User: What is the target?

Reply: It is a pyridoxamine 5'-phosphate oxidase N-terminal domain-containing protein from a Betaproteobacteria bacterium. The site centres on its Pro113 to Phe124 stretch, where Asp114, Glu120 and Asp123 lie among hydrophobic residues, with Ser50, Leu52 and Ser53 nearby.

User: Here is the target: MKEPSAARAAELLRRCKVAALGTVHHGAPSVSMVPYAIIEDPLAFVVLVSTLSAHTKEMLEDPNVALMIMEPETGTKPPHTLARVSMQGRAEPISQGDPRFGAARAAYSARFPDMVGLFELGDFTLFAIAPATVRVIAGFAQAASITPASIARSVRHAGQ

And the starting design, a 63-residue minibinder: SAPAGETPEERAERERLLKLLRRLLRPFAPPEEIEALADEFVQAPDAREAYKRIAHRVVKDYH

Folding the sequences together gives this model.
Amino acid sequence: MKEPSAARAAELLRRCKVAALGTVHHGAPSVSMVPYAIIEDPLAFVVLVSTLSAHTKEMLEDPNVALMIMEPETGTKPPHTLARVSMQGRAEPISQGDPRFGAARAAYSARFPDMVGLFELGDFTLFAIAPATVRVIAGFAQAASITPASIARSVRHAGQ
Amino acid sequence: SAPAGETPEERAERERLLKLLRRLLRPFAPPEEIEALADEFVQAPDAREAYKRIAHRVVKDYH
Repeated sequence: MKEPSAARAAELLRRCKVAALGTVHHGAPSVSMVPYAIIEDPLAFVVLVSTLSAHTKEMLEDPNVALMIMEPETGTKPPHTLARVSMQGRAEPISQGDPRFGAARAAYSARFPDMVGLFELGDFTLFAIAPATVRVIAGFAQAASITPASIARSVRHAGQ
Repeated sequence: SAPAGETPEERAERERLLKLLRRLLRPFAPPEEIEALADEFVQAPDAREAYKRIAHRVVKDYH
């Protein structure tokens, strides 16, 4: 039951390249768009963000974030049927000394090869967003809450 | 062309950064603007400084 939803979620997360990012500043929410990559063991969503942007400053002050990944809206199906994954999680910066840095840089560069030059700028920082709660809507009447462990397993299977 | 007195290592780094710069600018600028920015980069005496300055000018909308 939840395993088909986790597999659908994992496929979507692997296929899609952009997320809506929710950040908080003194109780006020903001939403922005971020490209993302995936690292595993443990599962995290990797974003490369400017130190000058509002969402970067907000994540440094308050690591509580949300992500929403949705299939592309093409106008051909009812909006409530669009497959999507929503999650709450925590964001932390990945410095060059972090043991995850190599994997995070490699994953981001593989997904966005034209953007590798951002790493030469010095004012872009990798963040890892670790999911805490995951909600999947896979289509009509197909909504489920999924544990981080279950989605991590399904993401690993989809990457094989 | 390359600054006078440039070592082979400095030229290789300039060529590497130019390739990265062209690739980075491609989604953000038309070909004629990329050409102009590449020319600005090649003329600069400090390749790394020029790379950061030119790239930041174009990609700041990532904020």

How are candidates judged?

Reply: Each is compared with the current lead, initially the starting design. All structures and binding outcomes are computer predictions, not measurements. Replacements are always in the binder, and the residues they touch are the target's.

User: Is Leu17→Phe, Tyr51→Pro, Tyr62→Phe and His63→Thr a favourable combination? Tyr51, in helix 3, hydrogen-bonds to Gly117's backbone and lies against Glu120 and Leu121. Leu17 grazes Glu120, His63 grazes Ser50 and Ser53, and Tyr62 has no steady partner.

Reply: No, it is predicted to be very unfavourable, with no reliable bound arrangement. Proline removes the ring and may disrupt the helix, though any of the four could contribute.

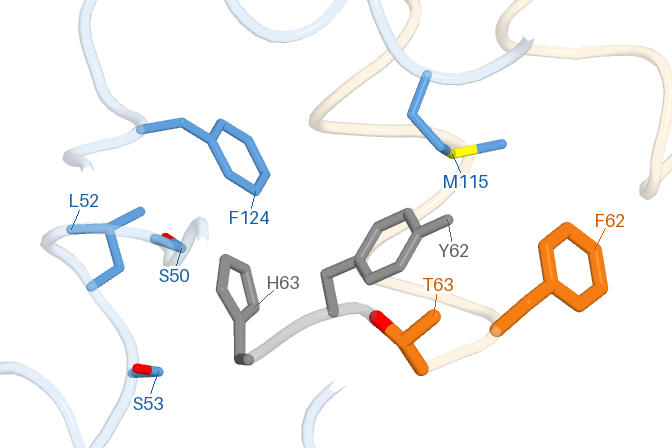
His63→Thr and Tyr62→Phe near target Ser50, Ser53 and Phe124, with old side chains gray, new ones orange and target residues blue. Here and below, any dashes link polar atoms that lie close in one sampled model; some don't hold up in repeat predictions, and the text doesn't count them.

User: Do Arg48→Asn, Lys52→Ile, His56→Tyr and Tyr62→Met tighten or loosen binding? In helix 3, Arg48 forms a salt bridge with Glu120, Lys52 rests on Leu121, and His56 hydrogen-bonds to Asp123.

Reply: Predicted binding is far looser, with no trustworthy placement. Disturbing two polar contacts at once may be responsible.

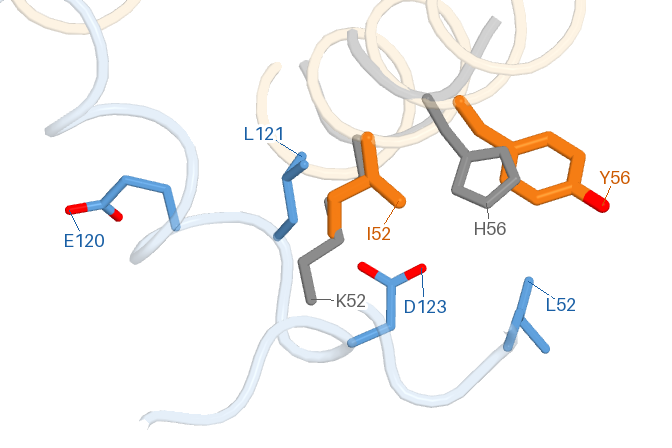
His56→Tyr and Lys52→Ile beside target Glu120, Leu121 and Asp123.

User: Will Leu24→Val with Arg48→Lys bind worse? Leu24, in helix 1, lies against Met115 and Leu118, while Arg48 pairs with Glu120.

Reply: Yes, much worse in the prediction, which finds no convincing complex. Lysine keeps the charge, so I suspect valine, which is shorter and less suited to helices.

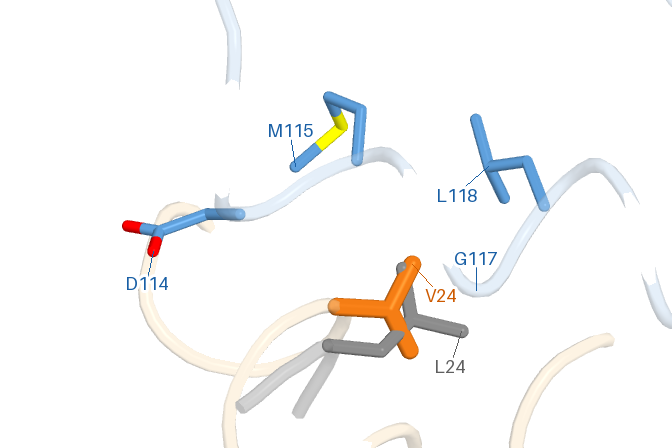
Leu24→Val beside target Met115 and Leu118.

User: With Leu24→Tyr and Tyr51→Lys, does the binder hold on differently? Both original residues cover the Met115 to Leu121 patch.

Reply: Yes, its predicted hold is far weaker, and its position uncertain. Tyrosine may crowd position 24, while lysine cannot supply a flat ring at 51.

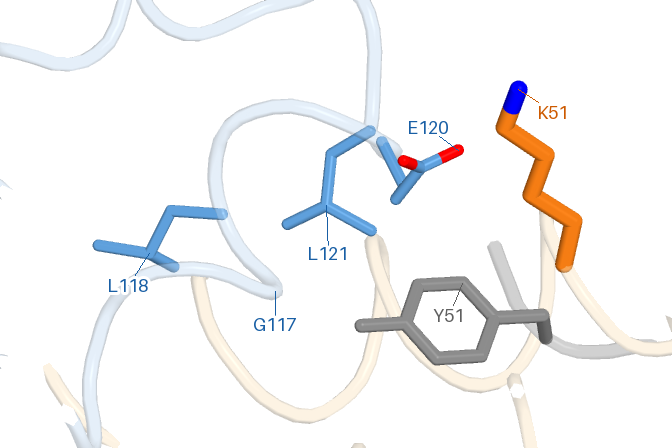
Tyr51→Lys beside target Gly117, Glu120 and Leu121.

User: Are Arg23→Trp and Lys52→Val expected to increase affinity? Arg23, in helix 1, hydrogen-bonds to Pro113's backbone and touches Asp114. Lys52 meets Leu121.

Reply: No, a large decrease is expected, and no dependable complex emerges. Losing a positive charge beside Asp114 could hurt, as could valine within a helix.

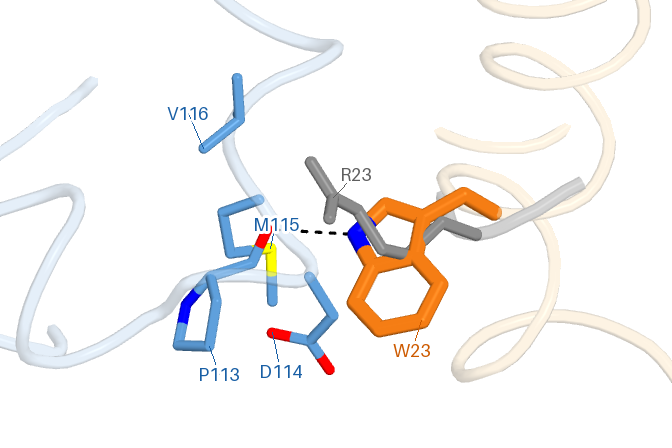
Arg23→Trp beside target Pro113 and Asp114.

User: How do Val59→Ile and His63→Leu affect the bound state? Val59, in helix 3, touches Phe124, and the terminal His63 skims Ser50 and Ser53.

Reply: The modelled bound state is stabilised, and this candidate becomes the current lead. Leu63 settles against Phe124, while Ile59 brushes Leu118, Leu121 and Phe124. Extra hydrophobic coverage probably helps, though neither replacement is isolated.

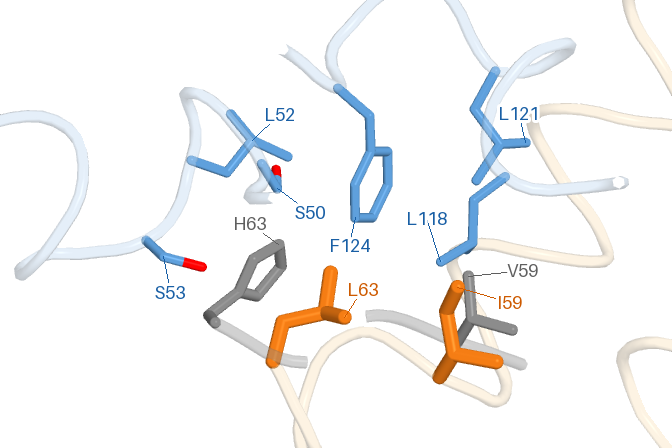
His63→Leu and Val59→Ile near target Leu52, Leu118 and Phe124.

User: Are Pro27→Gln and Ala55→Gly favourable? In the current lead, helix 1's Pro27 has no steady contact, and helix 3's Ala55 only grazes Leu121.

Reply: Yes, they are predicted to be favourable, and both carry forward. Gln27 reaches Asp114 and Met115, while Gly55 still grazes Leu121. Nearby, Leu24 trades Met115 for Gly117. Glutamine's added reach is a plausible reason.

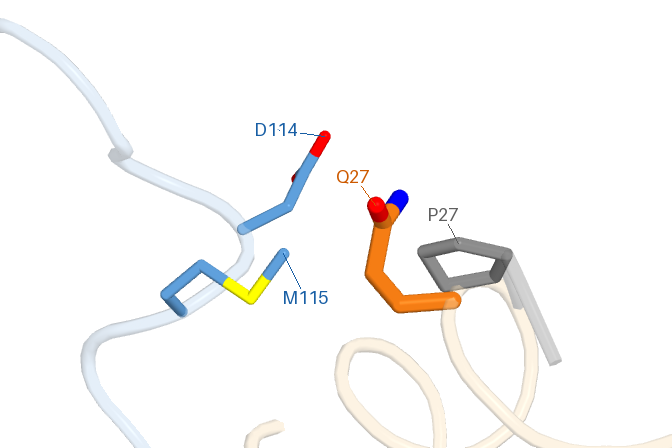
Pro27→Gln beside target Asp114 and Met115.

User: Is binding tighter or looser with Arg23→Tyr, Leu24→Val, Gln27→Asp and Leu63→Met? Arg23 now pairs with Asp114, Leu24 covers Gly117 and Leu118, Gln27 meets Asp114 and Met115, and Leu63 lies against Ser50 and Leu52.

Reply: Far looser, by prediction, with no credible docking. Removing a positive charge and adding a negative one beside Asp114 may cause repulsion, and valine is again suspect.

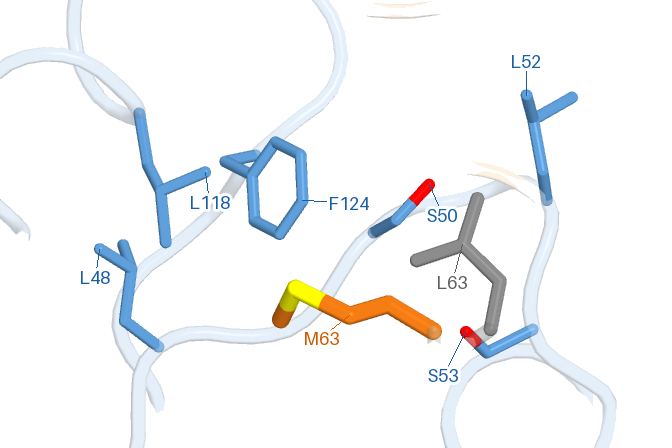
Leu63→Met near target Ser50, Leu52 and Phe124.

User: Will Val42→Leu with Tyr51→Phe bind worse? Val42, in helix 2, has no steady target contact, while Tyr51 hydrogen-bonds to Gly117.

Reply: No, predicted binding is about equal, and the current lead stays. Leu42 finds no partner either. Phe51 loses the hydrogen bond but still covers Gly117, Glu120 and Leu121, suggesting that the ring matters more than the hydroxyl.

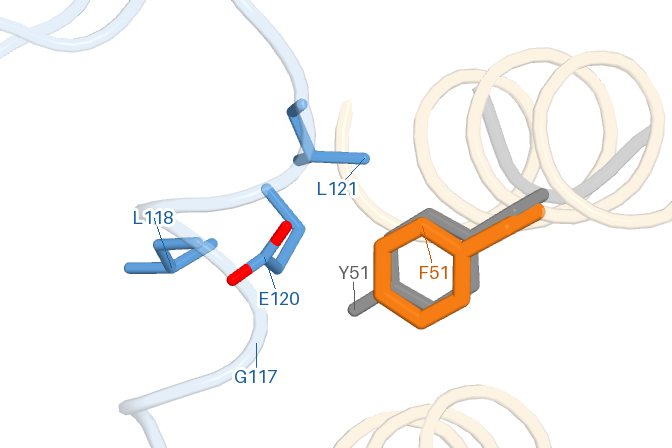
Tyr51→Phe beside target Gly117, Glu120 and Leu121.

User: Do Phe28→Leu, Tyr51→Asp, Lys52→Arg and Gly55→Tyr change the hold? Helix 1's Phe28 touches Met115, and the other three original residues border Leu121.

Reply: Yes, the computed hold is far weaker, without a reliable arrangement. Asp51 swaps the ring for a negative charge near Glu120, and Tyr55 may be too bulky.

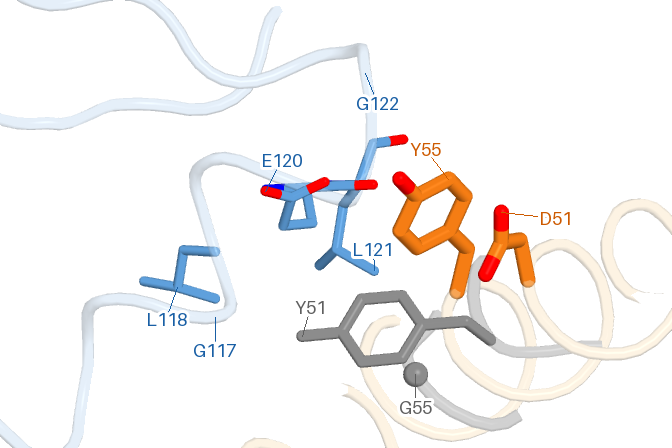
Gly55→Tyr and Tyr51→Asp near target Gly117, Glu120 and Leu121.

User: Should Leu20→Lys and Phe28→Asn raise affinity? Leu20, in helix 1, rests on Gly117 and Glu120, and Phe28 on Met115.

Reply: No, a steep drop is expected, with the binder's placement unresolved. Both remove hydrophobic surface, which seemingly outweighs any attraction between lysine and Glu120.

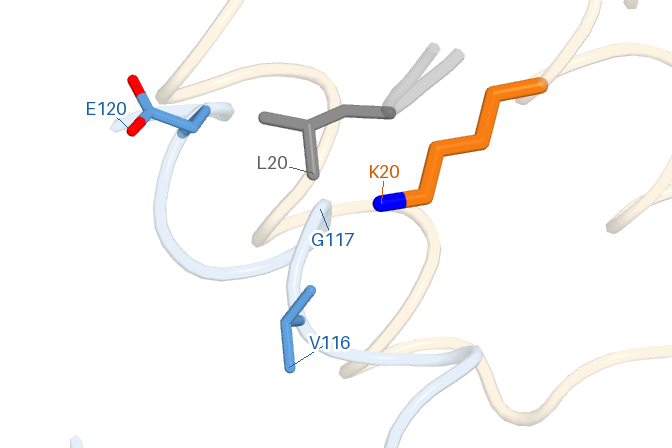
Leu20→Lys beside target Val116, Gly117 and Glu120.

User: What do Gln27→Lys and His56→Lys do to the bound state? Gln27 touches Asp114 and Met115, while His56 leans on Leu121 and hydrogen-bonds to Asp123.

Reply: It is strongly destabilised in the model. Yet Lys27 forms a salt bridge with Asp114, though losing Met115, and Lys56 forms one with Asp123. The contacts do not explain so large a loss.

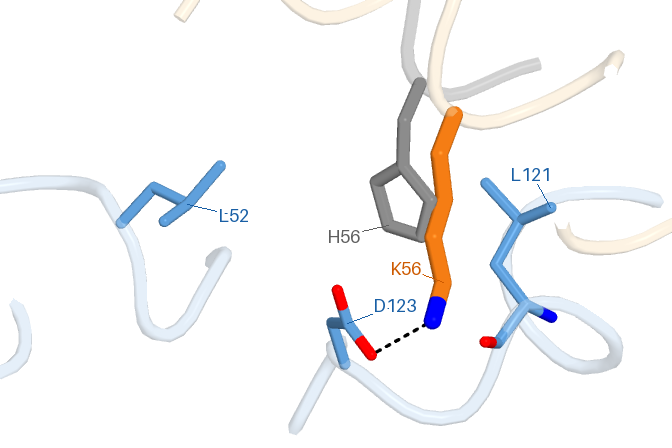
His56→Lys beside target Leu121 and Asp123.

User: Are Arg23→Lys, Glu35→Pro, Lys52→Glu and Gly55→Ala favourable together? Arg23 engages Pro113 and Asp114, helix 2's Glu35 has no steady partner, Lys52 touches Leu121, and Gly55 skims it.

Reply: Yes, the prediction is favourable, making this the current lead. Lys23 touches Asp114 without arginine's polar bonds, and Pro35 has no steady contact. Glu52 and the restored Ala55 both rest on Leu121, while Leu17 gains Glu120 and Leu24 regains Met115. Alanine may improve packing and steady the helix, but the credit cannot be divided.

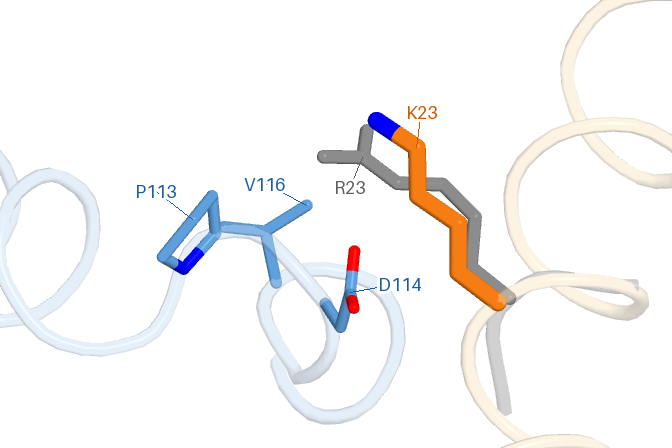
Arg23→Lys beside target Pro113 and Asp114.

User: Do Arg16→Gln and Leu24→Tyr give tighter or looser binding? Arg16, in helix 1, forms a salt bridge with Glu120, and Leu24 covers Met115, Gly117 and Leu118.

Reply: Much looser binding is predicted, with no well-defined complex. Losing the charge pair, crowding position 24, or both could explain it.

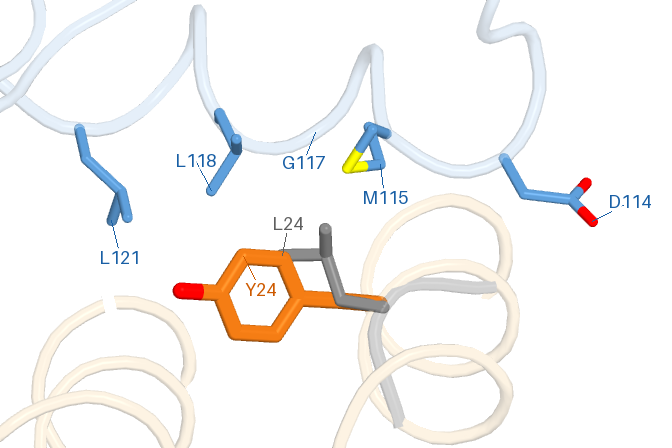
Leu24→Tyr beside target Met115, Gly117 and Leu118.

User: Will Phe28→Leu with His56→Leu bind worse? Phe28 now just brushes Met115, and His56 keeps its Leu121 contact and Asp123 hydrogen bond.

Reply: Yes, it is predicted to bind worse. Leu28 sits against Met115, but Leu56 only grazes the target's Leu52 and Asp123. Losing histidine's packing and hydrogen bond is the likelier cause.

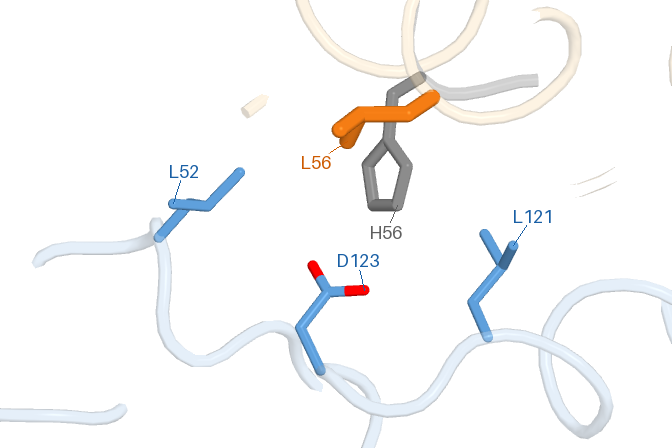
His56→Leu near target Leu52, Leu121 and Asp123.

User: Do Glu52→Ala and Ile59→Thr alter the hold? Glu52 rests on Leu121, and Ile59 lightly touches Leu118, Leu121 and Phe124.

Reply: Yes, the modelled hold weakens greatly. Ala52 hardly reaches Leu121, Thr59 brushes only Leu118 and Phe124, and Leu17 loses Glu120. The smaller side chains probably leave Leu121 less covered.

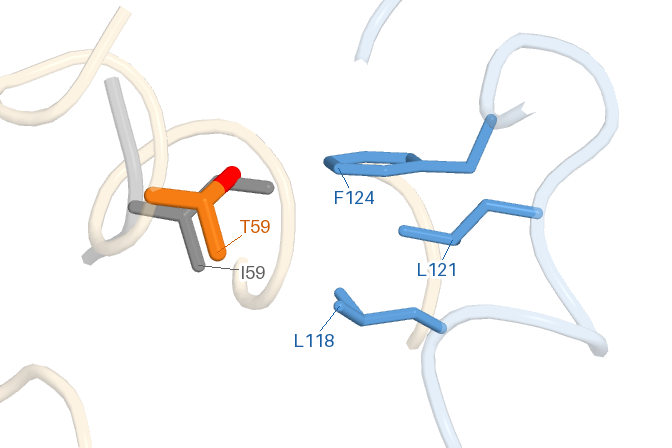
Ile59→Thr near target Leu118, Leu121 and Phe124.

User: Which design is best overall?

Reply: The one carrying Arg23→Lys, Pro27→Gln, Glu35→Pro, Lys52→Glu, Val59→Ile and His63→Leu. It is predicted to bind far better than the start, with a confidently modelled interface.

Its sequence is: SAPAGETPEERAERERLLKLLRKLLRQFAPPEEIPALADEFVQAPDAREAYERIAHRVIKDYL

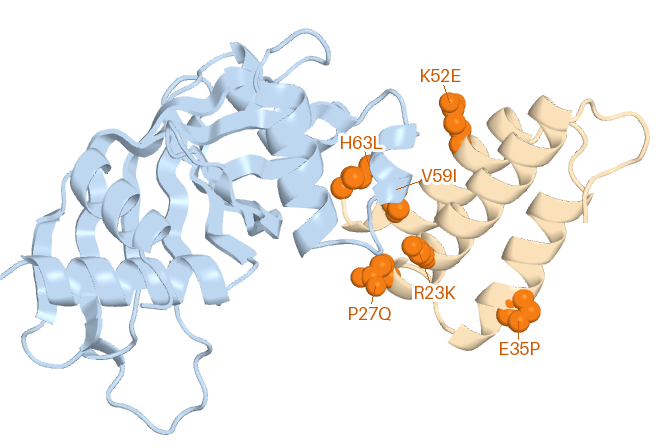
The final complex, with the target pale blue, the binder pale orange and side chains that differ from the start as orange spheres.

User: What does this target want from a binder?

Reply: The predictions favour hydrophobic coverage of the target's Met115, Gly117, Leu118 and Leu121, using leucines at binder positions 20 and 24, an aromatic ring at 51, a long side chain at 52 and a small one at 55. Ile59 and Leu63 extend that coverage toward the target's Phe124 and Leu52.

Around the edge, they favour the binder's Arg16 facing Glu120, His56 facing Asp123, and Lys23, Arg26 and Gln27 facing Asp114. They disfavour resizing Leu24, losing the ring at 51, making 20 or 59 polar, and adding lysines merely to pair with the target's acids. Because every candidate combines replacements, these individual preferences remain inferences.